The target is an HTH arsR-type domain-containing protein from Streptosporangiales.

Target sequence: MVEDRRDADIGFHADVVFRPDAAARMDAVFHALASDPRRRMLHRLAAGALTVSELAEPLDMSLAAASKHVKVLERAGLLHRTVDGRRHVCRLEAGPLAAADEWLRLYEPLWEARLEEPTPIGERT

Starting binder sequence: SLSPKEQKKLKKDLDKLFNELFSALDNVDENIPKEKKKEKKDLLAELKDLKKEFDQIKKNGEPVSKKFTSDVKDLAIEIFFWLDDLDD

The predicted pose of the binder on its target:
Amino acid sequence: MVEDRRDADIGFHADVVFRPDAAARMDAVFHALASDPRRRMLHRLAAGALTVSELAEPLDMSLAAASKHVKVLERAGLLHRTVDGRRHVCRLEAGPLAAADEWLRLYEPLWEARLEEPTPIGERT
Amino acid sequence: SLSPKEQKKLKKDLDKLFNELFSALDNVDENIPKEKKKEKKDLLAELKDLKKEFDQIKKNGEPVSKKFTSDVKDLAIEIFFWLDDLDD
């Protein structure tokens, strides 16, 4: 059974999501996600750990650029990097994605209601 | 296994990467903490060791192995992260 999360859920989550101490962390997450190469890196990390050079190779980017992207992901808490000798092994940290998802879901009732608007009679394919 | 043409390109790309890394470390401001100066010296020593090995590979006309390429790229990443941490 799916609960109706519209008005009550918006009010509750707004109190938590818009706290000042969470703003910087949320900014970092959305900043990190606002880049196609970084989203592709996260997608690949969902399937398992990769070195930074392995992340860079299929994206046809310099190692300097790749290290900067990895740093942005790490700063946002979306990536955990361990050093084994000279190897920088990256793993996905999905926890901060939950916060971004929670923020987006605040507005789900609003755009779900729009999707349920009646289709005009006579509209054809 | 890479073709001879692909090996030539790989060697050229590694030459460029070594030059980039040496230049980047040389451009570091001397007004950094003593601990960072030691770290820079250690990174430079590792880079010089790999460069020496690379020069020998080229002198011998040998193909560059996947392992050697990975070792160079891993050190490059460590250097780029180290440089980025200095700017903090």

All structures and effects on binding described here are computed predictions, not measurements.

## Variant 1: positions 50 and 73

Problem: What do L50I in binder helix 2 and K73I in helix 3 do?

Solution: Predicted binding is weaker. I73 touches target S53 and L63 as lysine did, while I50 loses a faint contact with target R86. Binder L75 also leaves R86, and L17 gains target L63. Neither substitution can be blamed alone.

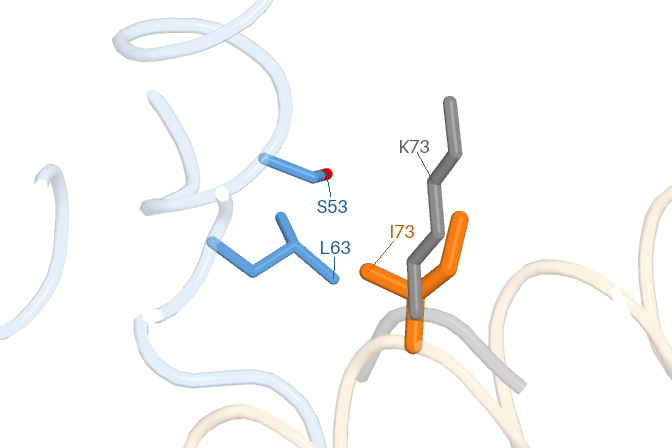
K73I beside target S53 and L63, with the old side chain gray, the new one orange and target residues blue. Each close-up shows one of several predicted models, with close polar atoms joined by dashes; only those that persist from model to model count as bonds in the text.

## Variant 2: position 80

Problem: How does F80L, in binder helix 3, fare?

Solution: It is expected to hurt. The ring lies against target L63 and A64, whereas leucine meets target S67 instead, and binder F81 and L75 lose target H88 and R86, respectively. Leucine probably covers this nonpolar patch less well.

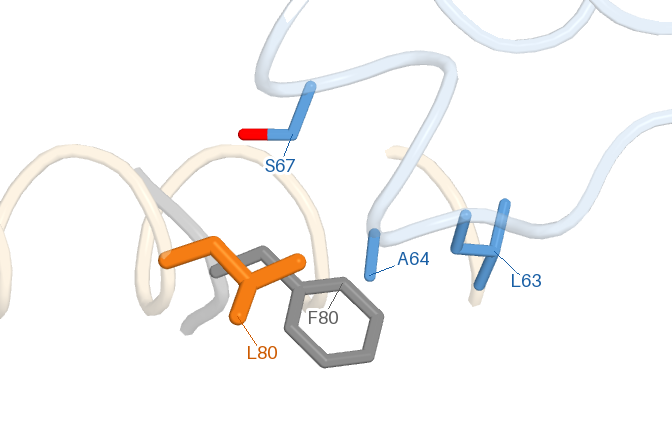
F80L with target L63, A64 and S67.

## Variant 3: positions 50 and 81

Problem: What follows from adding positive charges with L50R and F81K?

Solution: The binder is far less likely to bind, by the model, which cannot place it reliably. In the incumbent, the best design so far, F81 nestles among target V52, S67, V70, R81 and H88. Lysine plausibly suits this partly nonpolar pocket poorly, though R50 might also repel target R86.

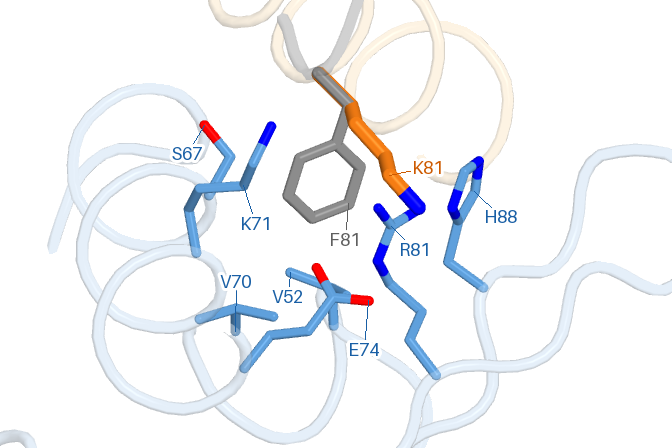
F81K, overlaid on the earlier pose, with target V52, S67, V70, K71, E74, R81 and H88.

## Variant 4: positions 46, 74 and 75

Problem: What happens with E46Y, D74Q and L75K together?

Solution: Predicted binding is much weaker, with no dependable binding arrangement. In the incumbent, E46 forms a salt bridge with target R86, D74 touches target R86 and R87, and L75 rests on R86. Removing two acids and adding a lysine beside these arginines is probably unfavorable.

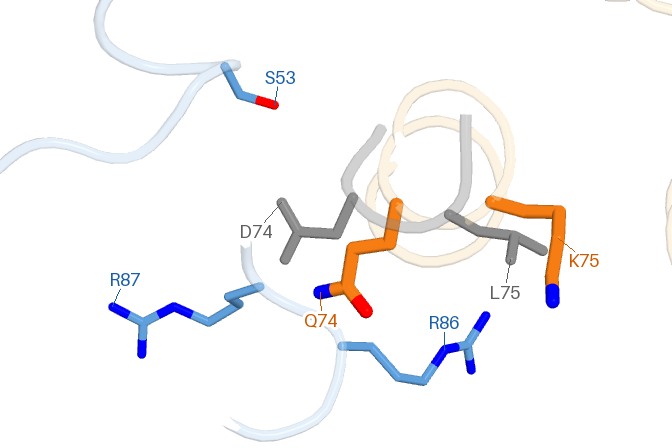
D74Q and L75K with target S53, R86 and R87.

## Variant 5: positions 46 and 73

Problem: What if E46Y is paired with K73R?

Solution: Predicted binding is essentially unchanged. Y46 lies against target R86, and binder E78 takes over the salt bridge, perhaps compensating. R73 keeps target L63 but loses S53. The tolerance of Y46 here points toward D74Q or L75K as the trouble in variant 4.

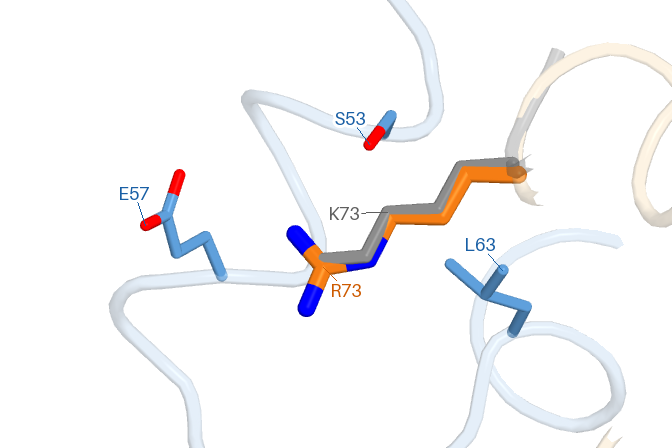
K73R with target S53, E57 and L63.

## Variant 6: positions 77 and 84

Problem: How do I77V and D84F, both in binder helix 3, compare with the incumbent?

Solution: Predicted binding is improved, and this becomes the incumbent. The smaller V77 still reaches target V52, L63 and H88. F84 trades a salt bridge with target K71 for packing against target S67 and K68, while binder D88 picks up K71. Surface may thus be gained without sacrificing charge pairing, but the two substitutions' shares are unknown.

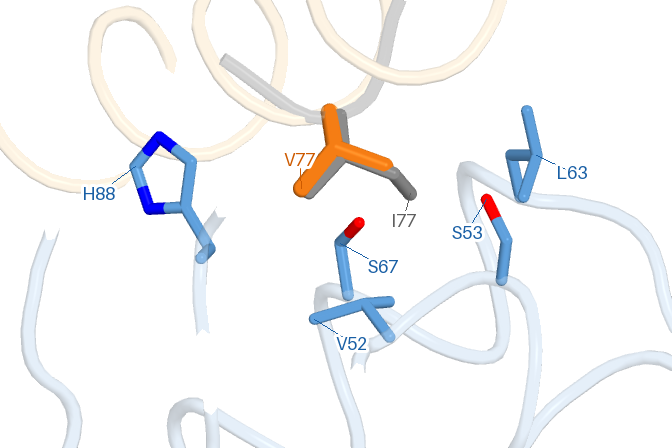
I77V with target V52, S53, L63, S67 and H88.

## Variant 7: positions 20, 46 and 76

Problem: What comes of E20K, E46K and A76S, one in each binder helix?

Solution: The set is expected to hurt badly, and the model finds no convincing placement. E20 and A76 only graze target A64 and L63, respectively, but E46 pairs with target R86. Reversing that charge is the likeliest cause, though it is not tested alone.

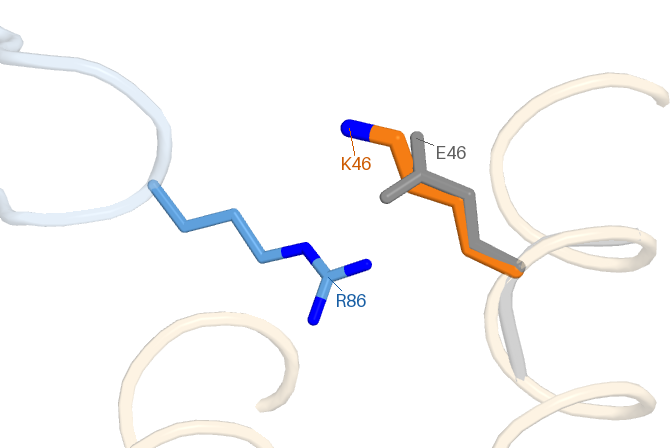
E46K, overlaid on the earlier pose, with target R86.

## Variant 8: positions 50 and 81

Problem: How does the binder respond to the polar pair L50Q and F81S?

Solution: Predicted binding is reduced. Serine merely brushes target R81, vacating the pocket the ring filled, and Q50 makes no lasting contact. Binder L75 and E78 gain target R86, apparently without making up the loss. As in variant 3, position 81 seems to need a nonpolar side chain.

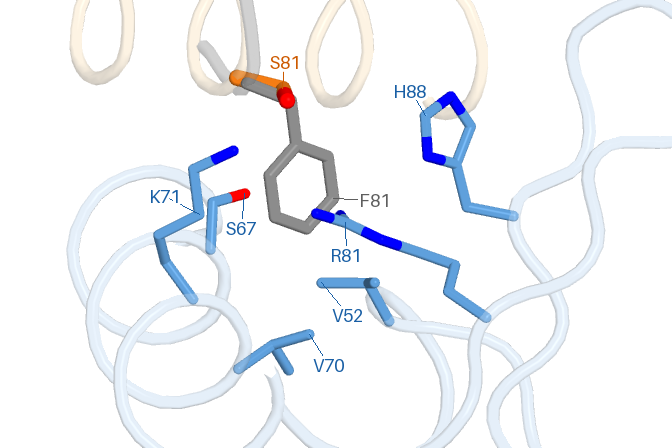
F81S with target V52, S67, V70, K71, R81 and H88.

## Variant 9: position 78

Problem: What does E78S do in binder helix 3?

Solution: Predicted binding is stronger, and the substitution joins the incumbent. Glutamate simply rests against target H88, whereas serine hydrogen-bonds to it. A short hydroxyl side chain seems to fit beside this histidine better than an acid.

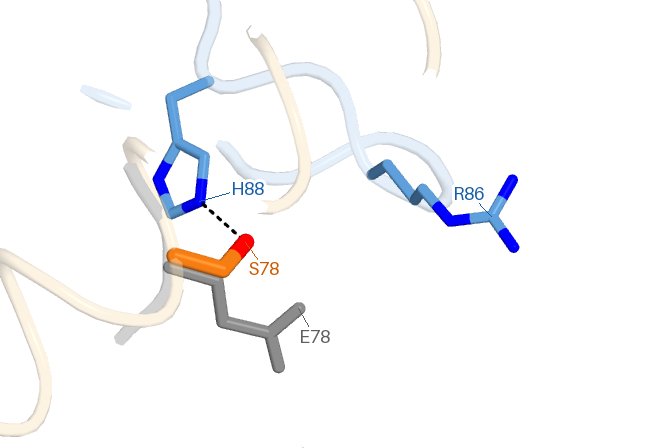
E78S with target R86 and H88.

## Variant 10: position 71

Problem: Does removing a charge with binder D71N matter?

Solution: Predicted binding stays about level, so the incumbent remains. Both side chains only skim target R86, probably too lightly for the charge to count.

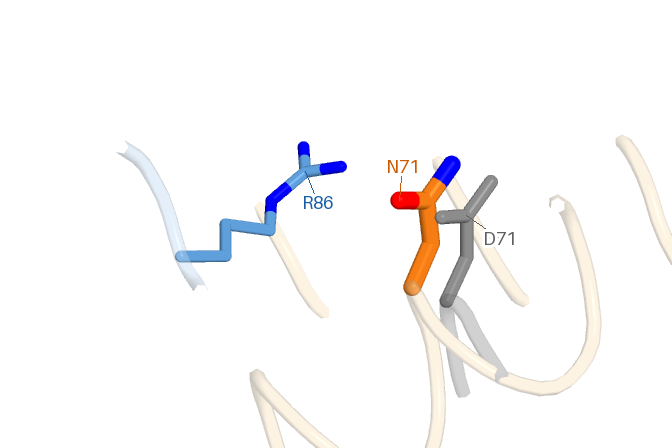
D71N with target R86.

## Variant 11: positions 29 and 82

Problem: What about D29P in a binder loop, with W82Y in helix 3?

Solution: Predicted binding hardly changes, and neither is kept. Neither position touches the target consistently, before or after.

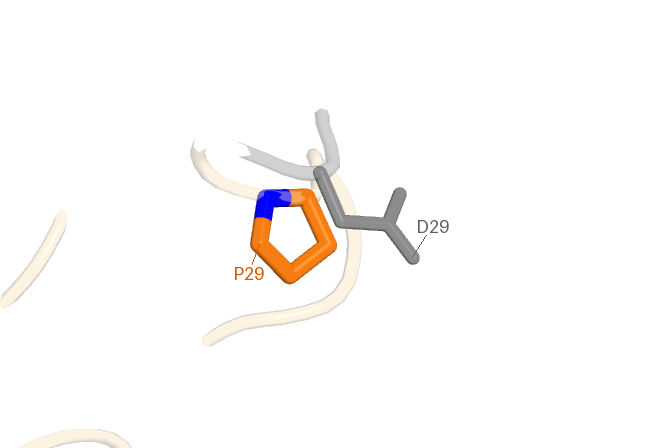
D29P, with no target residue near enough to draw.

## Variant 12: position 80

Problem: How does the charged substitution F80R fare?

Solution: The binder is less likely to bind, by the model. Arginine keeps target A64 but loses L63, although binder S78 gains a hydrogen bond to the backbone of target R86. Leucine also lost L63, suggesting that covering it is the ring's job.

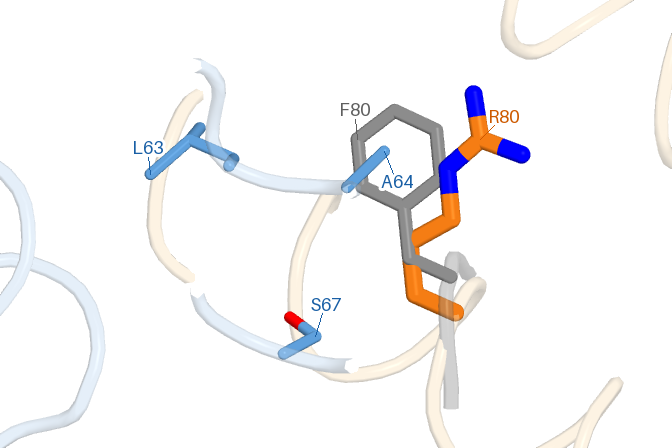
F80R with target L63, A64 and S67.

## Variant 13: positions 50, 70 and 81

Problem: What results from binder L50Y, S70V and F81I?

Solution: The trio is expected to help and is carried forward. I81 keeps target R81 and H88 but gives up V52, S67, V70 and K71. Binder Y50 and V70 make no persistent target contact. Elsewhere, binder L17 settles on target L63, and E46 and L75 on target R86. The binder may sit better overall, but no single substitution earns the credit.

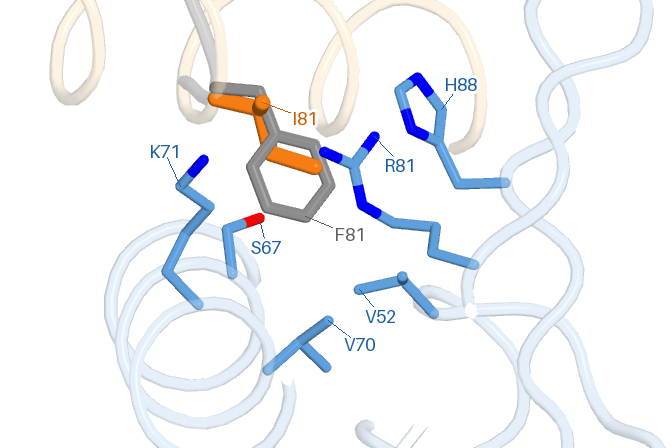
F81I with target V52, S67, V70, K71, R81 and H88.

## Variant 14: position 84

Problem: What happens when F84Q swaps a ring for an amide?

Solution: Predicted binding is about the same, and F84 stays. Glutamine lies against target S67 and K68 just as phenylalanine does, so this site apparently needs no aromatic ring.

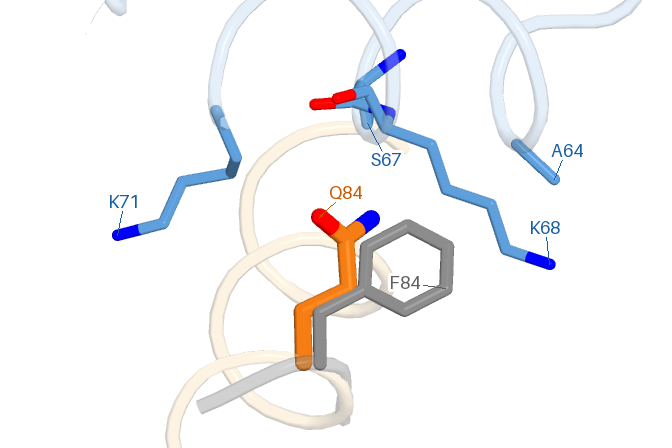
F84Q with target A64, S67, K68 and K71.

## Variant 15: positions 77 and 78

Problem: What if V77I and S78E restore two starting residues?

Solution: Predicted binding is greatly reduced. I77 touches target V52, S53, L63 and H88, as valine does. E78 exchanges the hydrogen bond to target H88 for a salt bridge with target R86, and binder D74 loses its hydrogen bond to target S53. The larger side chains may push this stretch of helix out of position.

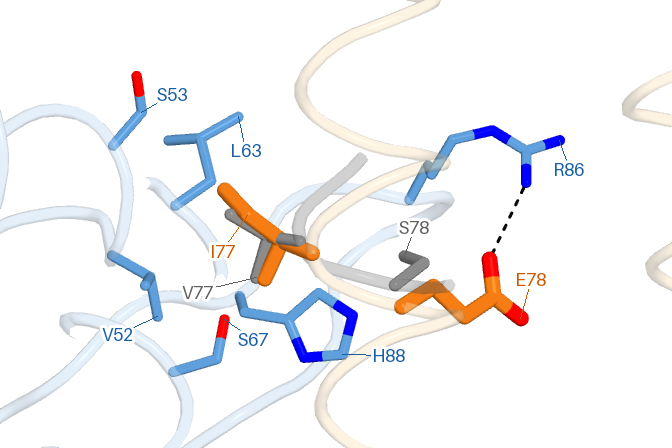
V77I and S78E with target V52, S53, L63, S67, R86 and H88.

## Variant 16: position 74

Problem: What is the effect of D74Y in binder helix 3?

Solution: The binder is much less likely to bind, by the model. Tyrosine rests on target R86 and R87 but loses aspartate's hydrogen bond to target S53. Binder L17, E46 and L75 lose their packing too. A small acid seems to anchor this basic region in a way the bulky ring cannot.

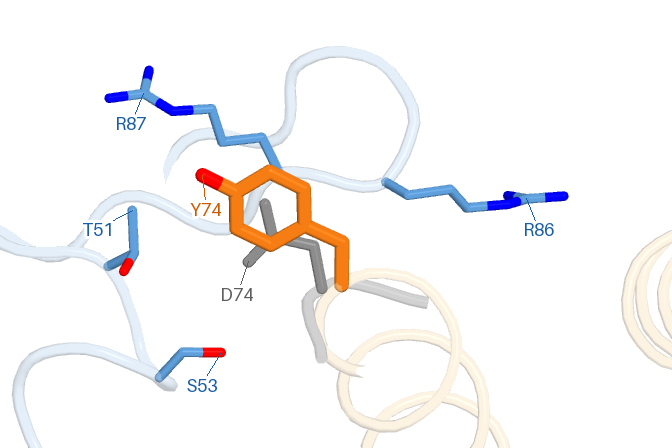
D74Y with target T51, S53, R86 and R87.

## Variant 17: positions 77, 78 and 80

Problem: How do V77I, S78D and F80Y fare together?

Solution: Predicted binding is far weaker. I77 and Y80 preserve their predecessors' contacts, and D78 keeps the hydrogen bond to target H88 while adding a salt bridge to target R86. Those contacts do not explain the drop. However, binder D74 again loses its bond to target S53, as in variant 15, which also combines I77 with an acid at 78.

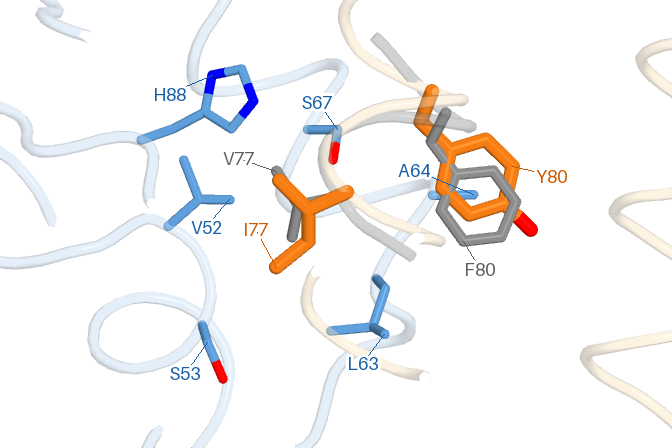
V77I and F80Y with target V52, S53, L63, A64, S67 and H88.

## What the target wants

The best design is variant 13, carrying L50Y, S70V, I77V, E78S, F81I and D84F. It is far more likely to bind than the start, by the model, which is confident in its interface.

Final binder sequence: SLSPKEQKKLKKDLDKLFNELFSALDNVDENIPKEKKKEKKDLLAELKDYKKEFDQIKKNGEPVSKKFTVDVKDLAVSIFIWLFDLDD

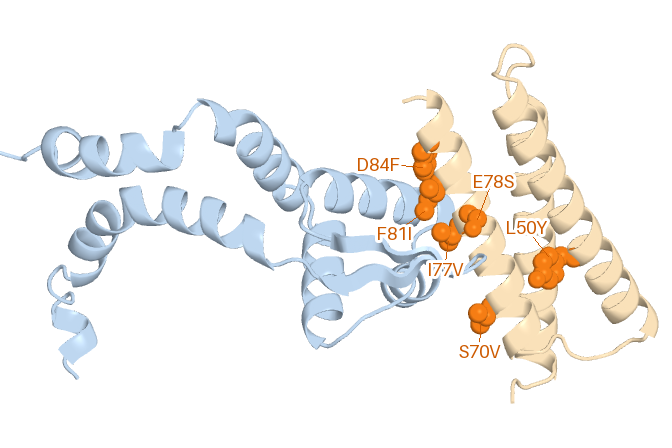
The final complex, with the target pale blue, the binder pale orange and side chains that differ from the start as orange spheres.

The predictions favor an interface carried by binder helix 3. Its nonpolar core has a compact valine at 77 against target V52 and L63, phenylalanine at 80 over target L63 and A64, and a hydrophobic residue such as isoleucine at 81 beside target R81 and H88. Position 84 accepts phenylalanine or glutamine.

Around that core, they favor short hydrogen-bonding side chains: binder D74 for target S53 and binder S78 for target H88. Binder E46 and D85 pair with target R86 and K71, respectively.

They disfavor leucine or arginine at binder position 80, tyrosine at 74, and isoleucine at 77 combined with an acid at 78. Less certainly, since other substitutions accompany them, they also disfavor lysine or serine at 81 and new positive charges facing target R86.